Designing a minibinder for PhnN

The target is ribose 1,5-bisphosphate phosphokinase PhnN from Rhodospirillales, or possibly one domain of it. The site combines alanine-rich helices, a proline-rich loop and nearby strand residues.

Target sequence: MTRGTLFLVTGASGSGKDSIIEAARQALGGDSAFAFPRRYVTRPGAAAGEDYVPVSPEAFRAMDARGDFALTWEAHGLAYGVPSSIEESLAEGRSVIVNVSRTVIDTARRRHSPVRVLVIHAPPEVLAERLRRRGRESAAEIAERLRGAAVPPPEGDDVTVIDNSGPLANAVERFLGALKEARPVPAG

Starting binder, 65 residues: QNSFLNELYKHWMKFVKKLLKEAKKGGDGSDEYKEILEIILKQLKKYEKKDDDDDDDDDDDDDDN

Folding the sequences together gives this model.
């Protein structure tokens, strides 16, 4: 059985990556060749949706100590974990799509093969316009968001950049194409 | 892929330079806003030079204000 591909999706906050992933999940929703596992997050308070599994920091540490996570990271005072069950999905030939911090990409590359990195990019004028339309941020806060988005993307032969400068559907089409091009060919 | 990323950095540079010019002309001109834009521009220039661009000293002679 040919092992599935681990797709690591990353991108700046506001790049539209969550919208693209959700649209791809809907489009592939009967296709057993793809899996969209939920991440575990130590977000305090009530659960906010279907995109993650909330856990207490104590439970997270216990799960991590047992080896329940394939990848973990911290951001904005929260801990995130990708469940180790992705190993079973990959071994069965299912490709796995997960939203991750760029900080775990090298660790994932060392632990898994094959890996593809999908960088969701939105141009600066699009980011600035989205923030201005909300009307809640000052000019300086918008500039700070732009500063955070102006970091170099991950490098490597396994990186594909998905441009989200136009309609969402165009980015989703490119994203789906990337998922299908890398799909393992069973037994040749 | 690198060619696409280089064009994105040049696009970012053009956009940030435009915002900074507008702020210096008395647009939305808080000192904090202008300072952040200058930081972005400096970061982007480092990425462009990493690709063997020779522009050390550009024609923007105004000191940060």
């Amino acid at each position: 059985m040919t092992r599935g591909t681990l797709f690591l999706v990353t991108g700046a906050s506001g790049s539209g990556k969550d919208s693209i992933i959700e649209a791809a999940r809907q489009a592939l929703g009967g296709d057993s060749a793809f899996a969209f596992p939920r991440r575990y997050v130590t977000r305090p308070g009530a659960a906010a949706g279907e995109d993650y599994v909330p856990v207490s920091p104590e439970a997270f540490r216990a799960m991590d100590a047992r080896g329940d996570f394939a990848l973990t990271w911290e951001a904005h005072g929260l801990a995130y974990g990708v469940p180790s069950s992705i190993e079973e999905s990959l071994a069965e030939g299912r490709s796995v799509i997960v939203n991750v911090s760029r900080t775990v990409i090298d660790t994932a590359r060392r632990r898994h093969s094959p890996v593809r990195v999908l960088v969701i990019h939105a141009p600066p004028e699009v980011l600035a316009e989205r923030l201005r339309r909300r009307g809640r941020e000052s000019a300086a806060e918008i500039a700070e968001r732009l500063r955070g988005a102006a970091v170099p993307p991950p490098e490597g032969d396994d990186v594909t950049v998905i441009d989200n400068s136009g309609p969402l559907a165009n980015a989703v089409e490119r994203f789906l194409g990337a998922l299908k091009e890398a799909r393992p060919v069973p037994a040749g | 892929q690198n060619s696409f990323l280089n064009e994105l950095y040049k696009h970012w540079m053009k956009f940030v330079k435009k915002l900074l010019k507008e702020a210096k002309k008395g647009g939305d001109g808080s000192d904090e806003y202008k300072e952040i834009l200058e930081i972005i521009l400096k970061q982007l220039k480092k990425y462009e030079k990493k690709d063997d661009d020779d522009d050390d000293d550009d024609d923007d002679d105004d000191d940060d204000n």

The binder meets the site with two helices, and every substitution below is in the binder. Nothing here was made or tested in a laboratory; all structures and outcomes are computed.

What does Phe4Leu/Leu5Asp/Leu37Gln do to the starting design?

Prediction: It is strongly disfavored by the calculation. In the first helix, Phe4 rests on target Val161 and Leu5 on Pro153; Leu37, in the second, grazes Ala143. The mutant has no reliable placement, perhaps because these nonpolar contacts give way to smaller or polar groups.

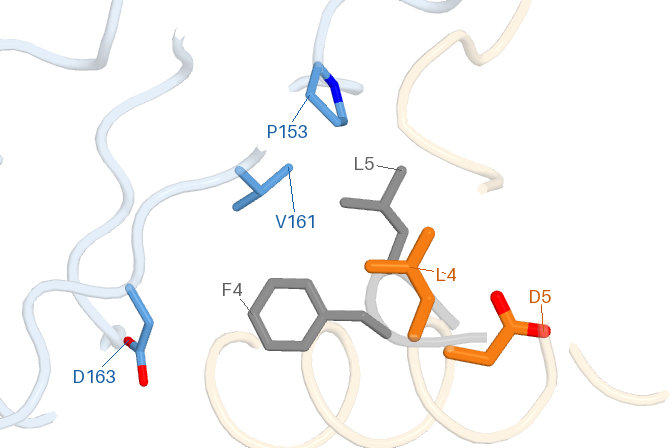
Phe4Leu/Leu5Asp overlaid on the earlier pose near target Pro153, Val161 and Asp163, with old side chains gray, new ones orange and target residues blue. These views use one predicted model apiece and draw its polar contacts as dashes; the text goes by what most predictions agree on, which may be fewer bonds.

How does Phe4Gln/Ile36Leu/Gln43Met compare?

Prediction: Predicted affinity is far lower, and the binding mode becomes uncertain. Glutamine replaces the ring against target Val161, while leucine reshapes the side chain lying on Ala140, Ala143 and Glu144. Gln43 only brushes Arg147 beforehand. No single substitution can be blamed.

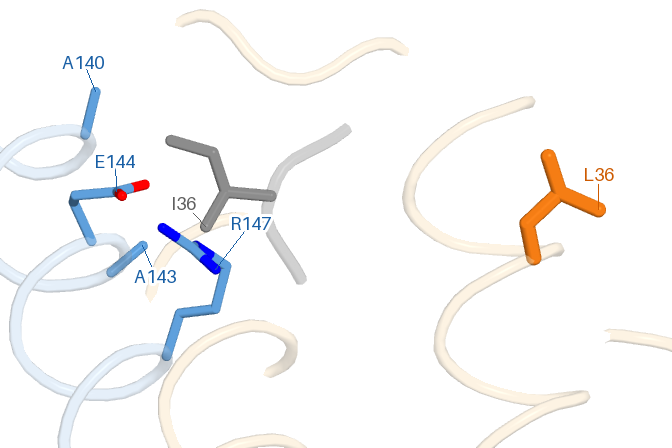
Ile36Leu overlaid on the earlier pose beside target Ala140, Ala143, Glu144 and Arg147.

What about Phe4Leu/Phe15Leu/Ile36Gln?

Prediction: A much weaker binder is expected, with no settled pose. Phe15 covers target Pro124, Glu125 and Ala128. Removing both rings and making position 36 polar may strip too much hydrophobic surface from the two helices.

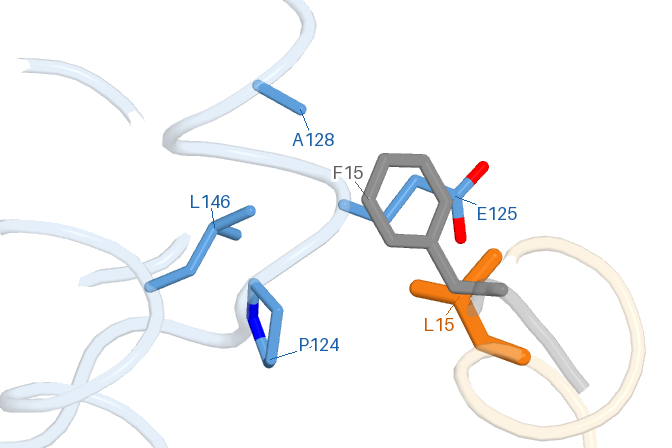
Phe15Leu with target Pro124, Glu125, Ala128 and Leu146.

How does Asp28Leu/Ile40Glu fare?

Prediction: The modelled interface deteriorates sharply, leaving no dependable pose. Asp28 sits in a loop without lasting target contact, whereas Ile40 lies against target Leu146 and Arg147. Glutamate could in principle pair with arginine, but burying its charge beside leucine may be too costly.

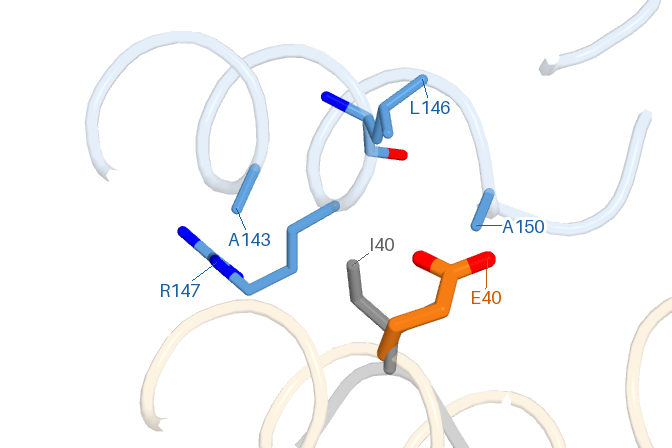
Ile40Glu overlaid on the earlier pose near target Ala143, Leu146, Arg147 and Ala150.

What follows from Ile36Ser/Ile39Val?

Prediction: This pair is disfavored by the calculation, and its position on the target is unclear. Serine offers little to the alanines that Ile36 covers, and valine shortens the side chain touching target Arg147. Lost packing is a plausible cause.

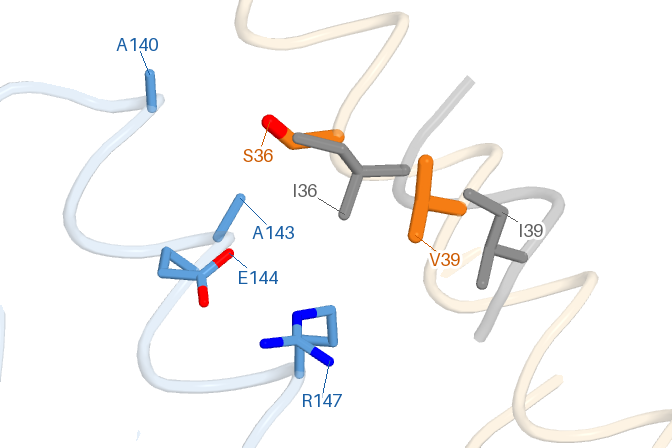
Ile36Ser/Ile39Val with target Ala140, Ala143, Glu144 and Arg147.

What is the effect of Asp28Ala/Ile39Thr/Leu44Asp?

Prediction: Predicted affinity is much lower, with no convincing pose. Besides the loop change, threonine replaces the isoleucine against target Arg147, and aspartate a leucine that skims Ala150. A charge there might disturb the interface or the binder's own helix packing.

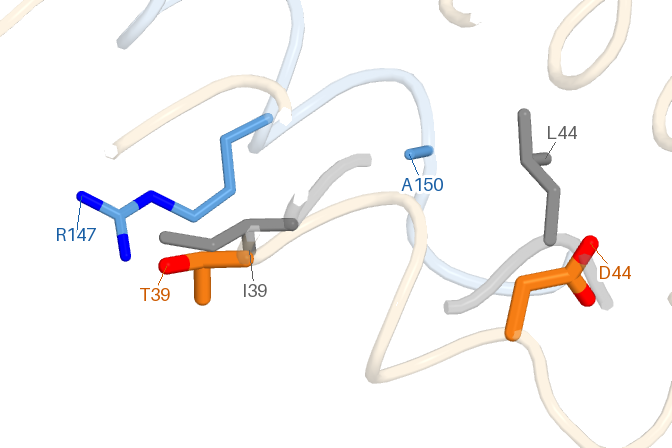
Ile39Thr/Leu44Asp near target Arg147 and Ala150.

Where does Asn6Gln/His11Asn/Gln43Met lead?

Prediction: The modelled interface improves, and this mutant becomes the running best. Met43 settles against target Arg147, which glutamine only brushed; its flexible, nonpolar chain may suit arginine's hydrocarbon stem. His11's hydrogen bond to Glu125 is lost, and Asn11 just grazes Pro124. Position 6 makes no lasting contact either way. All three substitutions carry forward, their separate effects unknown.

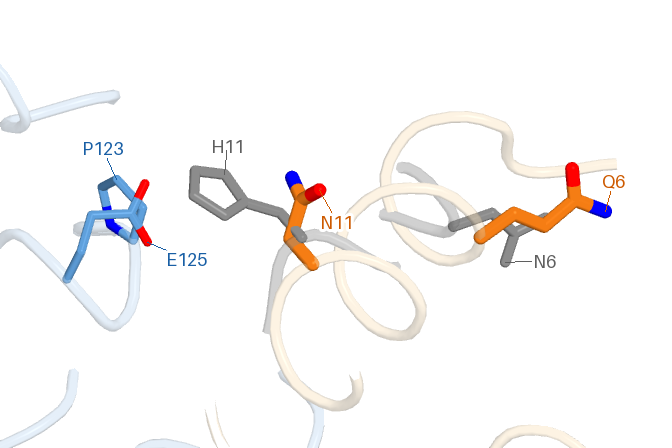
His11Asn/Asn6Gln with target Pro123 and Glu125.

How does Tyr33Thr/Ile40Val compare with the running best?

Prediction: It is expected to be a far weaker binder and cannot be placed reliably. Tyr33 spreads over target Ala139, Ala140 and Ala143, while Ile40 meets Leu146 and Arg147. Shrinking both together may undermine the second helix's fit.

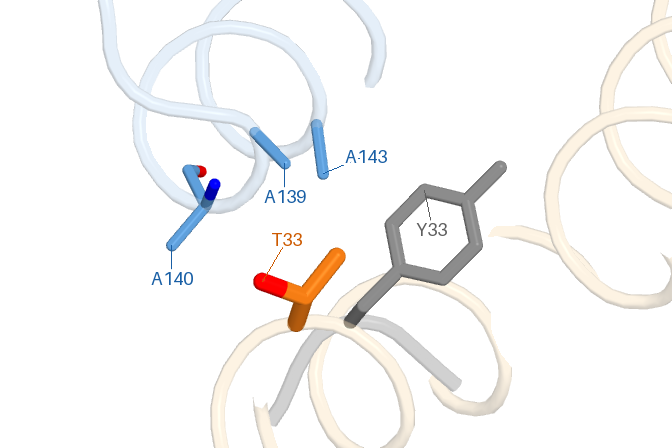
Tyr33Thr beside target Ala139, Ala140 and Ala143.

What happens with Phe4Ile/Lys50Arg?

Prediction: Predicted affinity is lower, and the binder shifts position. Phe4 contacts target His121 and Val161, but isoleucine keeps only a glancing touch on Val161. Neither residue at position 50 steadily engages the target, so the ring's lost reach is the likelier explanation.

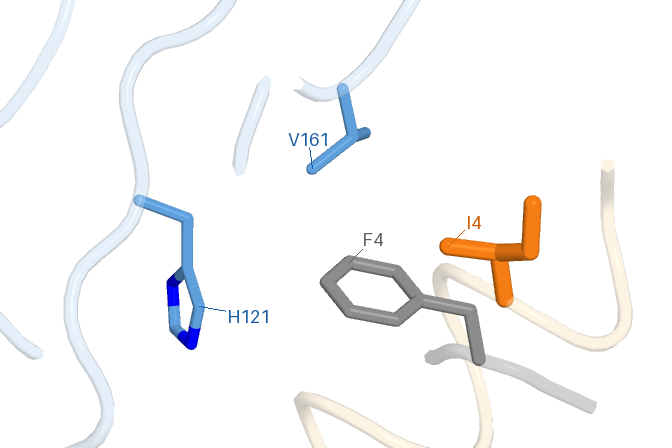
Phe4Ile with target His121 and Val161.

And Trp12Glu/Phe15Leu?

Prediction: The calculation heavily disfavors it and finds no trustworthy pose. Trp12 lies among target Pro124, Leu146, Ala149 and Ala150, a nonpolar patch that probably accommodates a carboxylate poorly. The neighboring Phe15 ring over Pro124, Glu125 and Ala128 disappears too.

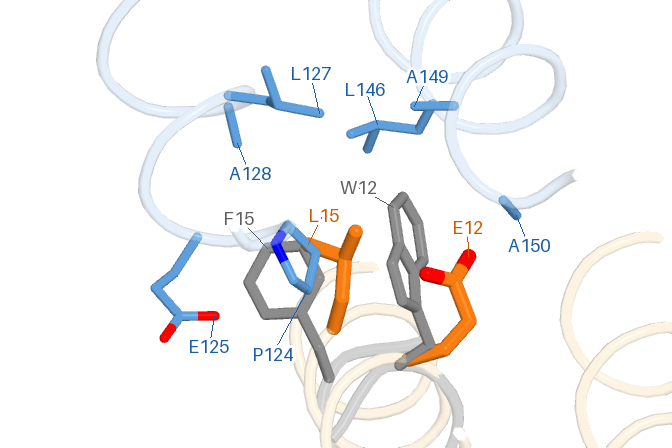
Trp12Glu/Phe15Leu overlaid on the earlier pose near target Pro124, Glu125, Leu127, Ala128, Leu146, Ala149 and Ala150.

What comes of Glu32Lys/Leu37Tyr/Tyr47Ser?

Prediction: The modelled interface deteriorates greatly, and the pose is unresolved. The mutant reverses a charge beside target Ala140, adds bulk near Ala143 and removes the ring resting on Val151 and Pro152. Any of these could contribute.

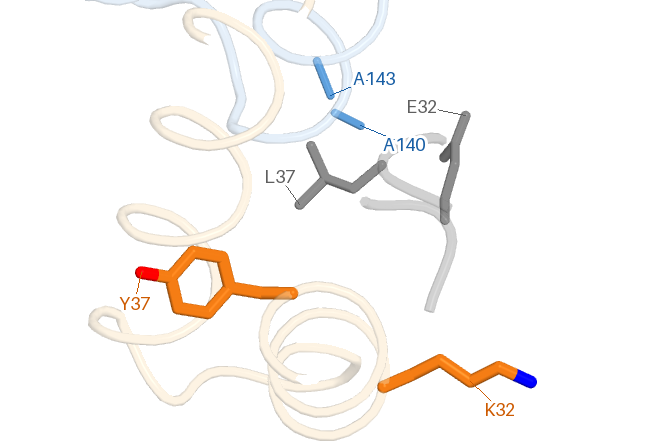
Glu32Lys/Leu37Tyr overlaid on the earlier pose beside target Ala140 and Ala143.

What does Glu32Asp/Ile36Leu do?

Prediction: A much weaker binder is expected, without a well-defined pose. Both original residues touch target Ala140, and Ile36 also meets Ala143 and Glu144. The replacements conserve chemistry, so shape or aspartate's poorer helix propensity may matter; the contacts do not settle it.

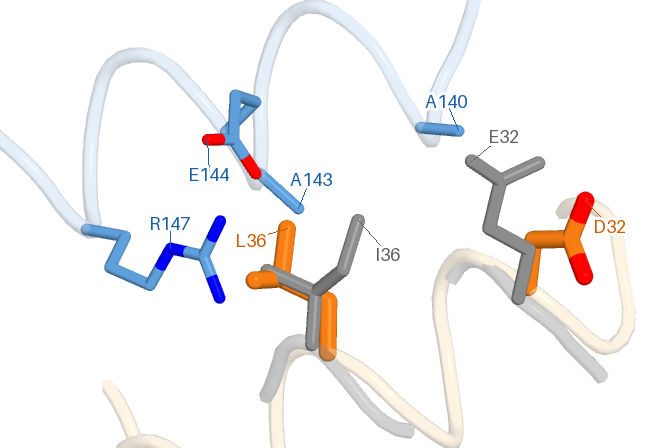
Ile36Leu/Glu32Asp overlaid on the earlier pose near target Ala140, Ala143, Glu144 and Arg147.

How does Leu37Gln/Leu44Lys perform?

Prediction: Predicted affinity is far lower, and no clear pose emerges. The leucines only skim target Ala143 and Ala150, too little contact to explain the result. They may instead help hold the binder's helices together.

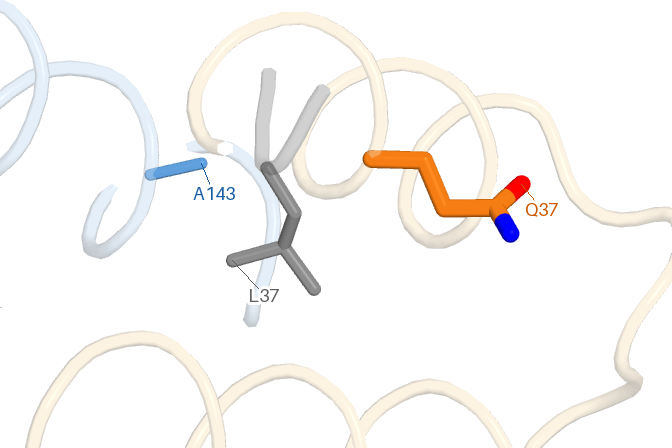
Leu37Gln beside target Ala143.

What changes with Leu8Phe/Ile40Thr?

Prediction: The calculation strongly favors this mutant, making it the running best. Leu8 rests on target Pro153, while Phe8 also reaches His121, Ala150, Val151 and Pro152. Thr40 keeps Arg147 but gives up Leu146. Elsewhere, binder Phe4 gains contact with target Pro153, Asn11 with Pro124, and Leu44 with Ala150. A broad ring fitting the proline-rich loop is the likely benefit, though neither substitution is tried alone. Both carry forward.

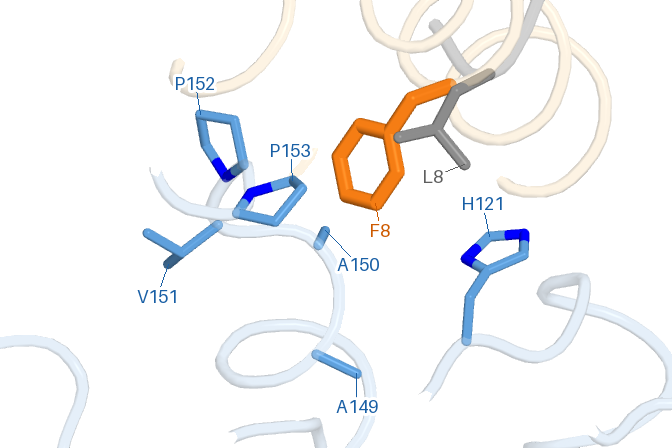
Leu8Phe among target His121, Ala149, Ala150, Val151, Pro152 and Pro153.

What about Tyr33Glu/Asp56Ser?

Prediction: Predicted affinity is about the same, so the running best stands. Glu33 retains tyrosine's contact with target Ala139 but loses Ala143, which binder Leu37 picks up, possibly compensating. Loop position 56 has no lasting contact before or after.

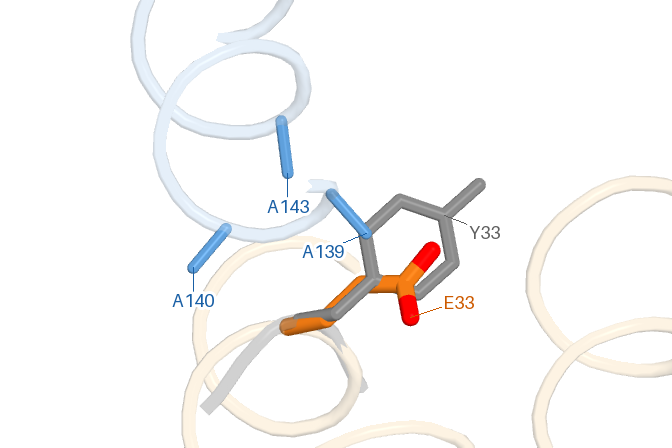
Tyr33Glu with target Ala139, Ala140 and Ala143.

How does Ser3Ala/Ile39Ala fare?

Prediction: The calculation shows no clear preference, and neither substitution is kept. Position 3 never steadily meets the target, and position 39 only grazes Arg147 as either isoleucine or alanine, suggesting that bulk there adds little in this design.

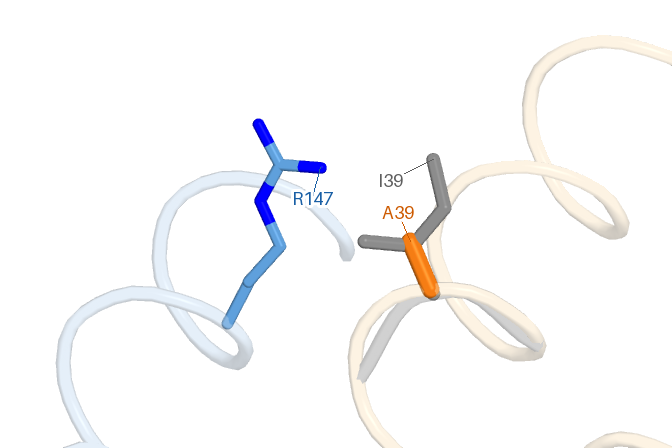
Ile39Ala beside target Arg147.

The best design overall carries Asn6Gln/Leu8Phe/His11Asn/Ile40Thr/Gln43Met. It is expected to be a far stronger binder than the start, and its interface is modelled with confidence.

Final sequence: QNSFLQEFYKNWMKFVKKLLKEAKKGGDGSDEYKEILEITLKMLKKYEKKDDDDDDDDDDDDDDN

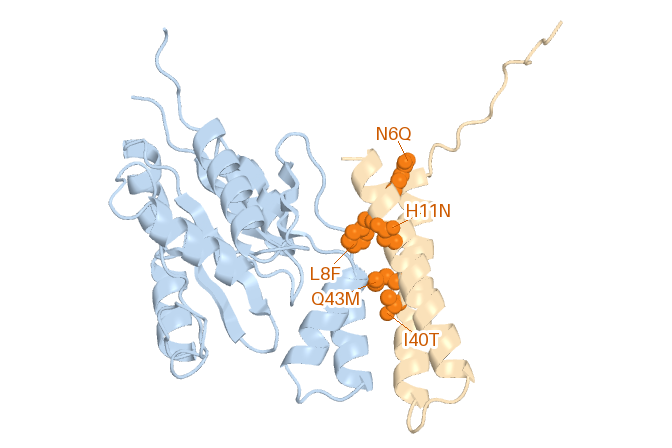
The final complex, with the target pale blue, the binder pale orange and side chains differing from the start as orange spheres.

What does this target want from a binder?

The predictions favor aromatic rings along the first helix: Phe4 and Phe8 around target His121 and Pro153, Trp12 in the nonpolar patch by Leu146, and Phe15 over Pro124 and Ala128, with Leu5 beside Pro153. On the second helix, they favor Ile36 against the target's alanines, Met43 now against Ala150 and Val151, and Tyr47 on Pro152, with leucines retained at 37 and 44. Threonine at 40 suits the final design, where positions 33 and 39 appear tolerant.

Mutants that remove the rings at 4, 12, 15 or 47, replace Ile36, or put charge at 5, 12, 40 or 44 are all disfavored. Each involves several substitutions at once, so these are combinations to avoid rather than verdicts on single residues. Binder Asp51 also remains close to target Glu155, a possible repulsion that no mutant probes.